# Side-chain requirements for a minibinder against a Sel1 repeat protein

A binder to a helical surface of mixed chemistry must cover nonpolar side chains without depriving the polar and charged groups among them of partners. This was the problem posed by a Sel1 repeat family protein from *Polychytrium aggregatum*, whose sequence here may represent a single domain. All structures and binding effects described below were computed, and none was measured.

Target sequence: MAQFHLAECYRNGLGVDQDHAKAVELYRSLADRGIPQAQVALGRCYESGEGVEQDYNTTIEWYSKAADQGSED

Starting binder: MREEVERLVRRVLREVREFRRLPRPSALANEIVDHIERVLEKVAEEFEKSDSEEAARRAKSLLKQLLRILRRLRRRAERQ

This is the structural model for those sequences.
């Protein structure tokens, strides 16, 4: 998934200047589409306050959604 | 409320340990559990700094949500 890889590049500064806000923007787009890896990554951004204001409630909501996606029920 | 928070912390830690005893959990589930453990540590640390009824209520709410996620992940892993 190219968009997820690009977000990882922005988060880590790989091949581009590090830009946590851009990484969050890309992660959010994917997370809203139900991509579990992006939901976890977005939750991590909220946990650490990278590119967004730190918020444990939002962190937990995204982790919960990712956990639900892995069930394949 | 301090005792209640401490009990919840211990319950979350136990669920993390029980999850990690399962064979072959998915990489995503392992990643989620690692993050949950990190959130647990931060929530407990913040509660100890403040130790107010408001802080206790916040900690309890977050810890209960962490428990729910961990139990769901464990139930899924046990079905595999």
């Amino acid at each position: 998934m190219a968009q997820f890889h690009l977000a990882e590049c922005y988060r880590n500064g790989l091949g581009v200047d590090q830009d946590h806000a851009k990484a969050v923007e890309l992660y959010r787009s994917l997370a809203d589409r139900g991509i579990p890896q992006a939901q976890v990554a977005l939750g991590r951004c909220y946990e650490s306050g990278e590119g967004v204001e730190q918020d444990y409630n939002t962190t937990i909501e995204w982790y919960s959604k990712a956990a639900d996606q892995g069930s394949e029920d | 409320m301090r005792e209640e928070v401490e009990r919840l912390v211990r319950r979350v830690l136990r669920e993390v340990r029980e999850f990690r005893r399962l064979p072959r959990p998915s990489a995503l589930a392992n990643e989620i559990v690692d993050h949950i453990e990190r959130v647990l540590e931060k929530v407990a640390e913040e509660f100890e700094k403040s130790d107010s009824e408001e802080a206790a209520r916040r900690a309890k709410s977050l810890l209960k949500q962490l428990l729910r996620i961990l139990r769901r992940l464990r139930r899924r892993a046990e079905r595999q």

The 80-residue binder met the target with its second and third helices. Each variant was made from the best design so far and compared with it.

## Helices 2 and 3 across the target face

The first variant combined H35A and R76Q. In binder helix 2, H35 had packed against target R44 and Y63; in helix 3, R76 had touched target G70 and hydrogen-bonded to the backbone of A67. Predicted binding was improved, and both mutations were carried forward. A35 kept the contact with Y63 and Q76 the backbone bond, while binder E31, V43 and R72 gave up contacts. A small side chain may have fitted Y63 more easily, and a neutral amide can donate a hydrogen bond without placing a charge in the interface, but the two effects could not be separated.

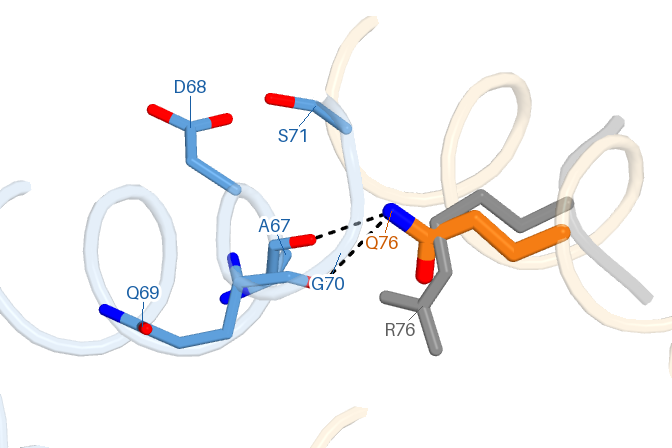
R76Q beside target A67 to S71, with the old side chain gray, the new one orange and target residues blue. Throughout, dashed lines are the polar contacts of just the one model drawn; the discussion ignores those that don't recur across predictions.

I69N placed an amide in helix 3, where isoleucine had lain against target Y63 and S64. Predicted affinity decreased. Asparagine formed a hydrogen bond to S64 but no longer reached Y63, and binder V39 lost contact with target Y56. The new bond probably did not repay the loss of nonpolar packing and the cost of stripping water from an amide.

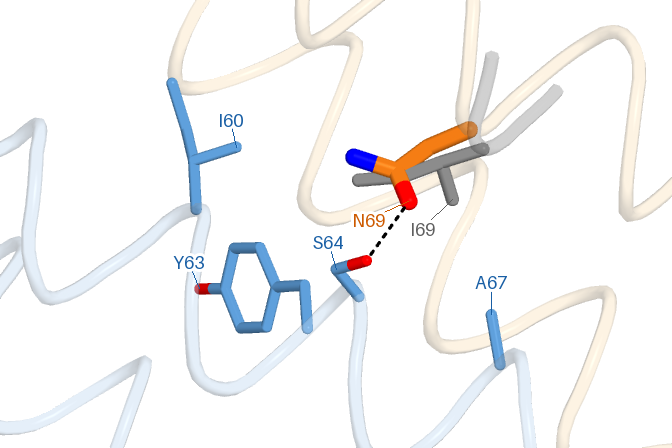
I69N with target I60, Y63, S64 and A67.

Near the end of helix 3, R79Y replaced an arginine that formed a salt bridge with target D73. Predicted binding was essentially unchanged, and the arginine stayed. Tyrosine found no stable partner, which suggested that this peripheral ion pair had contributed little.

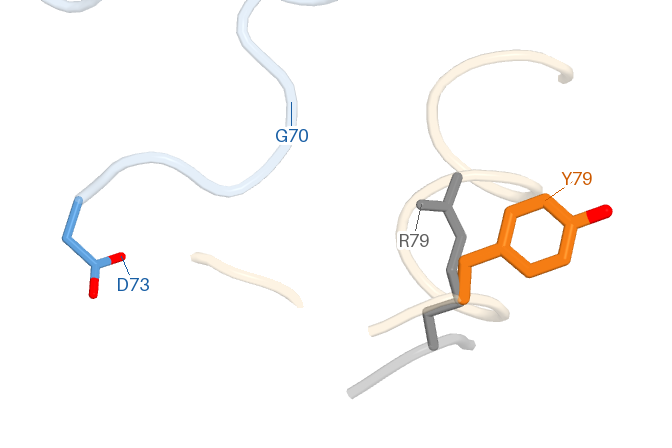
R79Y with target G70 and D73.

L28F and R72W introduced aromatic rings in both helices. Binder L28 had rested on target P36 and V40, and R72 had formed a salt bridge with target D68. The variant was far inferior by the score. Its position on the target could not be modelled reliably, so no new contacts could be assigned. Either ring may have been too bulky for its site.

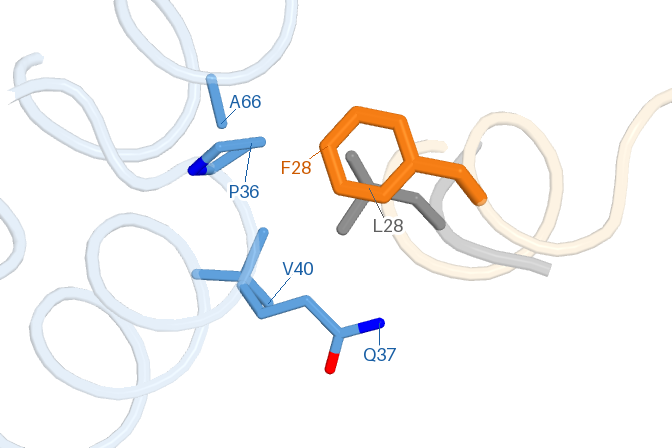
L28F with target P36, Q37, V40 and A66.

Helix 2 next received E31R and V39I. Binder E31 had only grazed target V40, whereas V39 had packed against target E47, Y56 and I60. Predicted binding was reduced. R31 made marginal contact with Q37 and V40, and I39 touched Y56 and Y63 but left E47 and I60. The extra carbon may have disturbed a close fit, although the charge reversal at 31 could equally have been responsible.

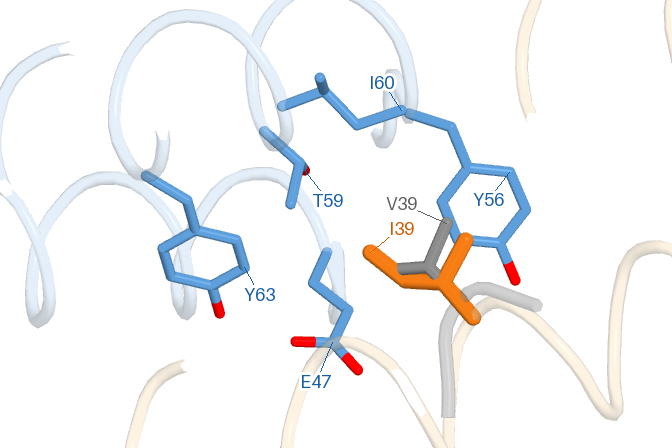
V39I with target E47, Y56, T59, I60 and Y63.

## The patch around target Y56 and I60

L62M was paired with R79Y. In helix 3, L62 had packed against target Y56, N57 and I60, while R79 bridged to target D73. Predicted affinity stayed about level, and neither mutation was kept. Methionine retained Y56 and I60 but not N57, and Y79 again lacked a steady contact. A flexible nonpolar chain apparently covered this patch about as well as leucine.

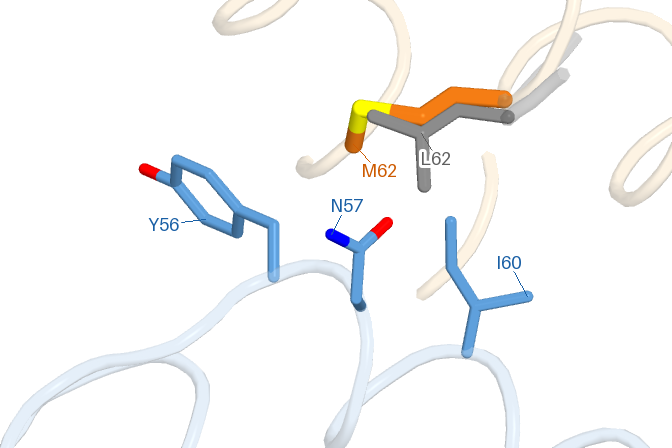
L62M with target Y56, N57 and I60.

Another variant, L62Y with R72Y, replaced the same leucine and the arginine paired with target D68. It was comparable by the score and was not adopted. Y62 preserved the leucine's contacts, while Y72 packed against target A67 and hydrogen-bonded to S71. Binder K42 gained a salt bridge to target E47, and Q76 lost its backbone bond. Gains and losses may have cancelled, but in this combination both positions accommodated a ring.

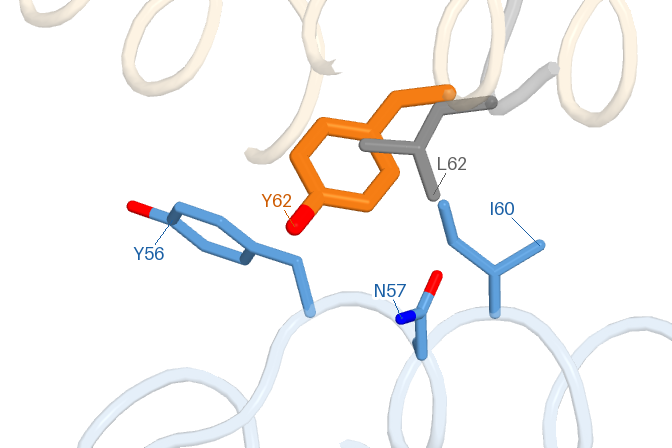
L62Y with target Y56, N57 and I60.

V39P substituted proline for the helix 2 valine that touched target E47, Y56 and I60. The variant was inferior by the score. Proline reached only E47, leaving the nonpolar partners behind. It also lacks the backbone NH needed for helical hydrogen bonding, so it may have distorted the helix.

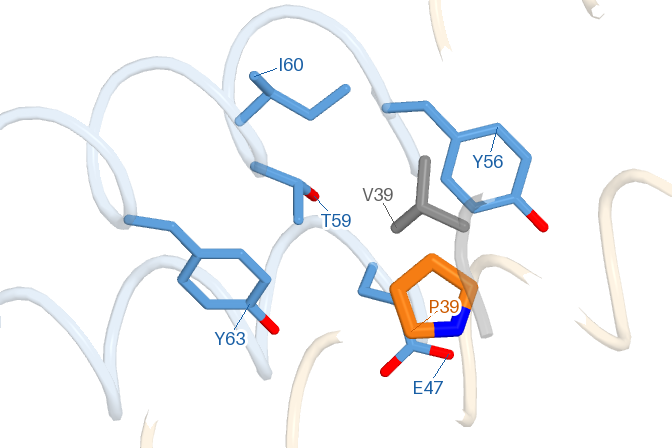
V39P with target E47, Y56, T59, I60 and Y63.

## Along the face of helix 2

E4R and E31L removed two binder glutamates, one in helix 1 with no lasting target contact and one at the margin of target V40. Predicted affinity increased, and this became the best design so far. R4 remained out of contact, whereas L31 packed against V40, which binder I32 no longer touched. Binder K42 gained a salt bridge to target E47, and V43 took over from V39 against target Y56. Leucine suits a valine neighbour better than a carboxylate does, making E31L the more plausible cause, though it was never tested alone.

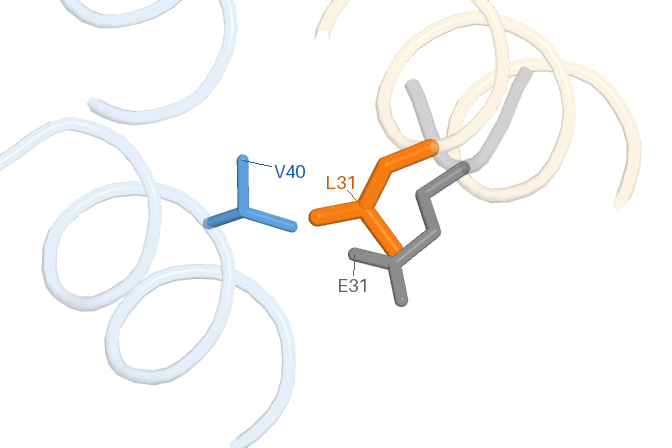
E31L with target V40.

V43I enlarged a helix 2 side chain lying against target Y56. Predicted binding improved, and the isoleucine was retained. It still packed on Y56, and binder V39 regained that ring. L31 also reached target Q37 and K42 hydrogen-bonded to target S48, while R38 lost its salt bridge to target E47. The added carbon probably covered the tyrosine more fully and allowed helix 2 to settle slightly differently.

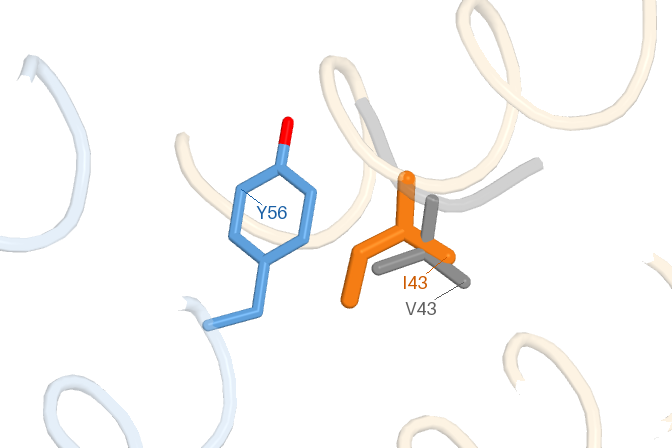
V43I with target Y56.

R38H was then combined with I69V. Binder R38 now lay against the like-charged target R44, and I69 against target Y63 and S64. There was no clear change in predicted binding, so neither mutation was carried forward. H38 hydrogen-bonded to target E47, but binder K42 lost its bonds to E47 and S48, and V69 kept only S64. Any relief of charge repulsion may have been small or offset by these losses.

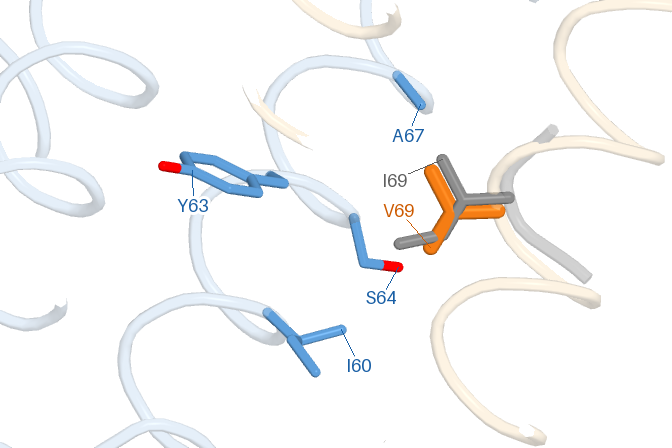
I69V with target I60, Y63, S64 and A67.

## Helix 3 and the target's R44–E47 pair

L62I and Q76T both altered helix 3. L62 had covered target Y56, N57 and I60; Q76 had bonded to the target A67 backbone and touched G70 and S71. Predicted affinity decreased sharply. I62 lost N57, and the shorter T76 touched only S71. Yet earlier variants had lost the N57 contact or the backbone bond with little effect, so neither loss alone offered a convincing explanation. Both new residues branch at the β-carbon, which helices accommodate less readily, and together they may have strained helix 3.

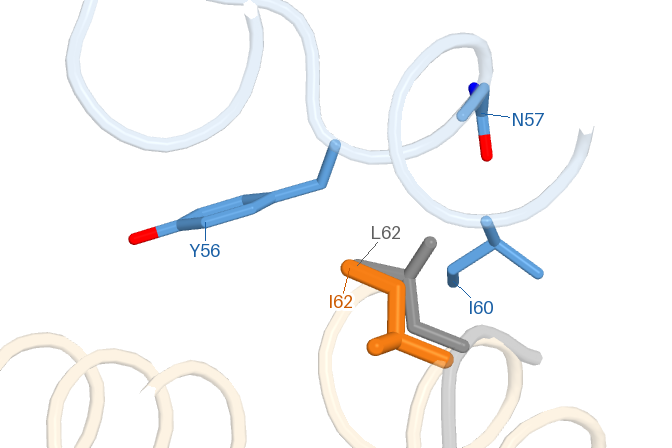
L62I with target Y56, N57 and I60.

R38H was tried again, with L40F. In helix 2, R38 had lain beside target R44, and L40 had made no persistent target contact. The variant was superior by the score, and both mutations entered the best design so far. H38 packed against target E47 and hydrogen-bonded to it, while F40 remained out of contact. Binder V39 gained target T59 and R72 bonded to target S64, although K42 left target Y56. Since R38H had brought no gain alongside I69V, phenylalanine may have contributed indirectly, through packing within the binder.

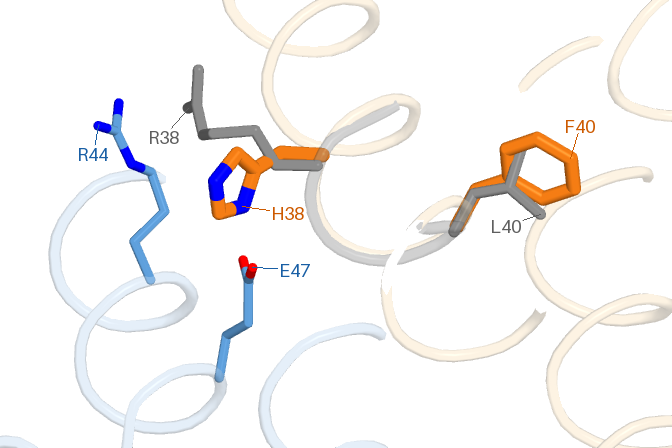
R38H and L40F with target R44 and E47.

## The contact with target Y63 and the surrounding surface

On its own, I69V shortened the binder side chain that touched target Y63 and S64. Predicted binding was unchanged, and isoleucine was kept. Valine lost Y63, as asparagine had, but without the penalty. This suggested that asparagine had suffered from its polarity more than from the missing contact.

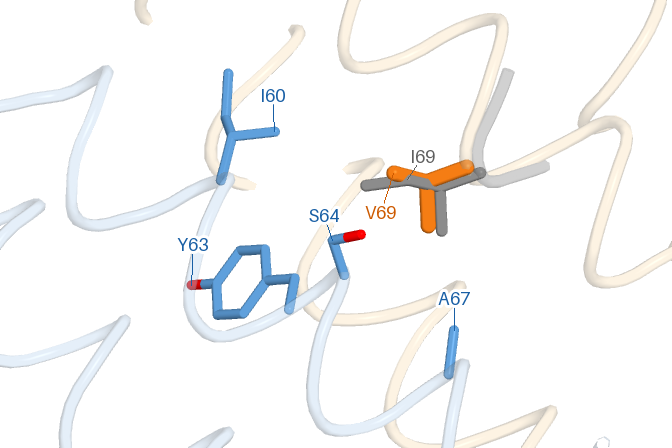
I69V with target I60, Y63, S64 and A67.

D51T accompanied I69V in the next variant, replacing a binder loop aspartate with no stable target contact, along with the isoleucine against target Y63 and S64. The result was equivalent by the score and was set aside. T51 did not engage the target and V69 again touched only S64, so the loop charge seemed to matter little.

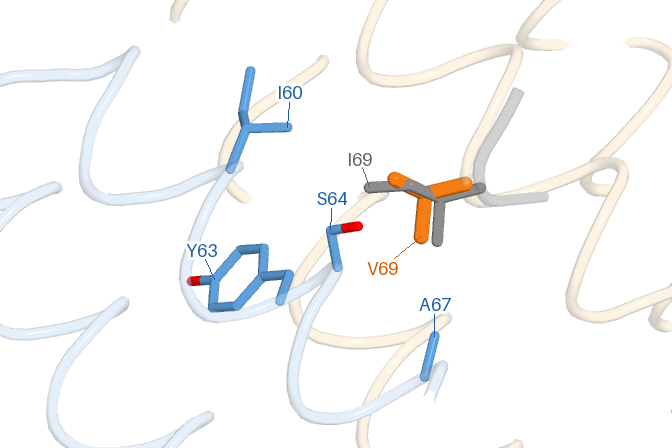
I69V, from the variant with D51T, beside target I60, Y63, S64 and A67.

E3R and K64R changed residues in binder helices 1 and 3, neither in regular contact with the target. Predicted affinity hardly moved, and neither was retained. The arginines found no partners, and binder Q76 lost its contact with target S71. Extra positive charge away from the interface appeared to offer nothing here.

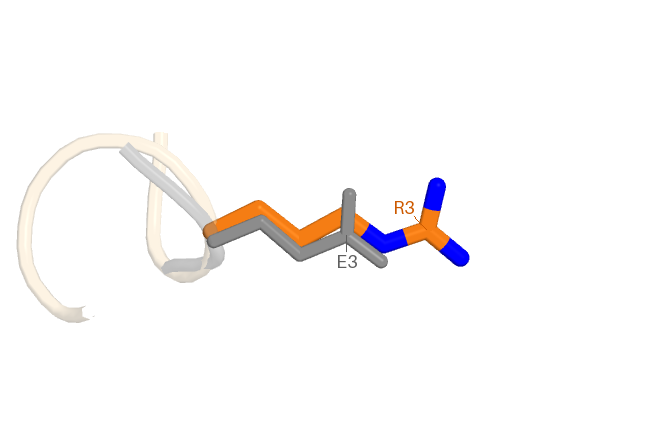
E3R, with no target residue close enough to be drawn.

K60H, at a helix 3 position without a steady target partner, was combined with I69V at the contact with target Y63 and S64. Predicted binding remained about the same, leaving the best design so far in place. H60 stayed out of the interface and V69 kept only S64, consistent with tolerance at both positions.

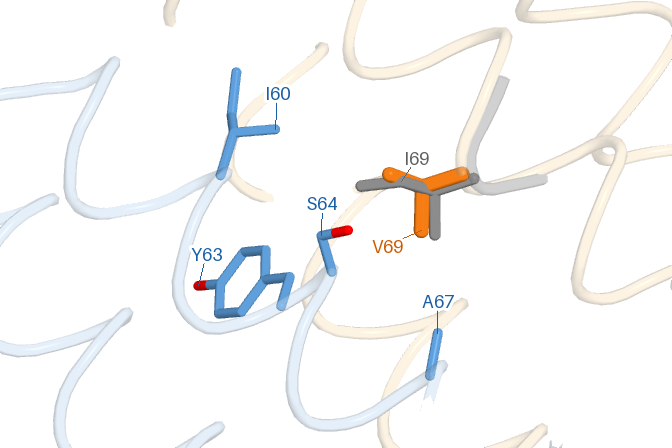
I69V, from the variant with K60H, beside target I60, Y63, S64 and A67.

The reversion H38R removed the binder histidine that hydrogen-bonded to target E47. The variant was similar by the score, and histidine was kept. Arginine returned to the side of target R44 without an evident penalty. The earlier gain from R38H with L40F therefore probably owed more to L40F, although target contacts did not reveal how.

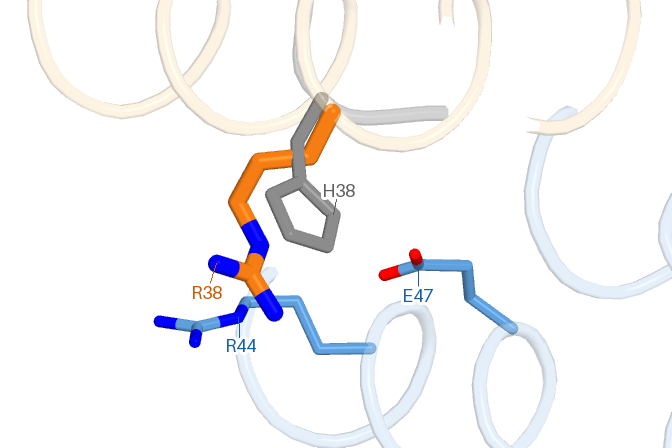
H38R with target R44 and E47.

## What the target favored

The best design overall carried E4R, E31L, H35A, R38H, L40F, V43I and R76Q. It was far superior to the starting binder by the score, and its interface was predicted with confidence.

Final binder: MRERVERLVRRVLREVREFRRLPRPSALANLIVDAIEHVFEKIAEEFEKSDSEEAARRAKSLLKQLLRILRRLRRQAERQ

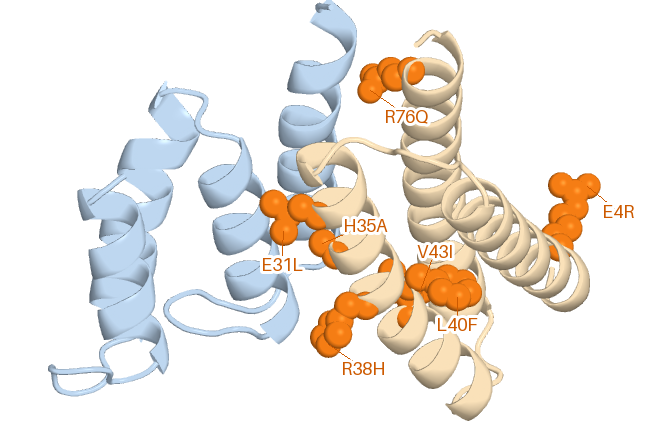
The final complex, with the target pale blue, the binder pale orange and side chains that differ from the start as orange spheres.

The predictions favored nonpolar coverage along both contacting helices. Around target Y56 and I60, this meant valine at binder position 39, isoleucine at 43 and leucine at 62, where methionine or tyrosine was tolerated in the combinations tried. Beside target Y63 and S64, the preferred design had alanine at binder 35 and isoleucine or valine at 69. Leucines at binder 28 and 31 covered target P36, Q37 and V40, and phenylalanine at 40 probably helped from within. Binder I32, L66 and L73 completed the nonpolar face but were never varied.

Polar residues bordered this face: binder H38 and K42 met target E47, E46 bonded to target Y56, R72 to target S64 and D68, and Q76 to the target A67 backbone. Individual polar links at binder 38 and 79 appeared dispensable. The predictions argued against proline at 39 and asparagine at 69, and against E31R with V39I. They argued most strongly against L28F with R72W and L62I with Q76T, although in each pair the responsible mutation remained unidentified.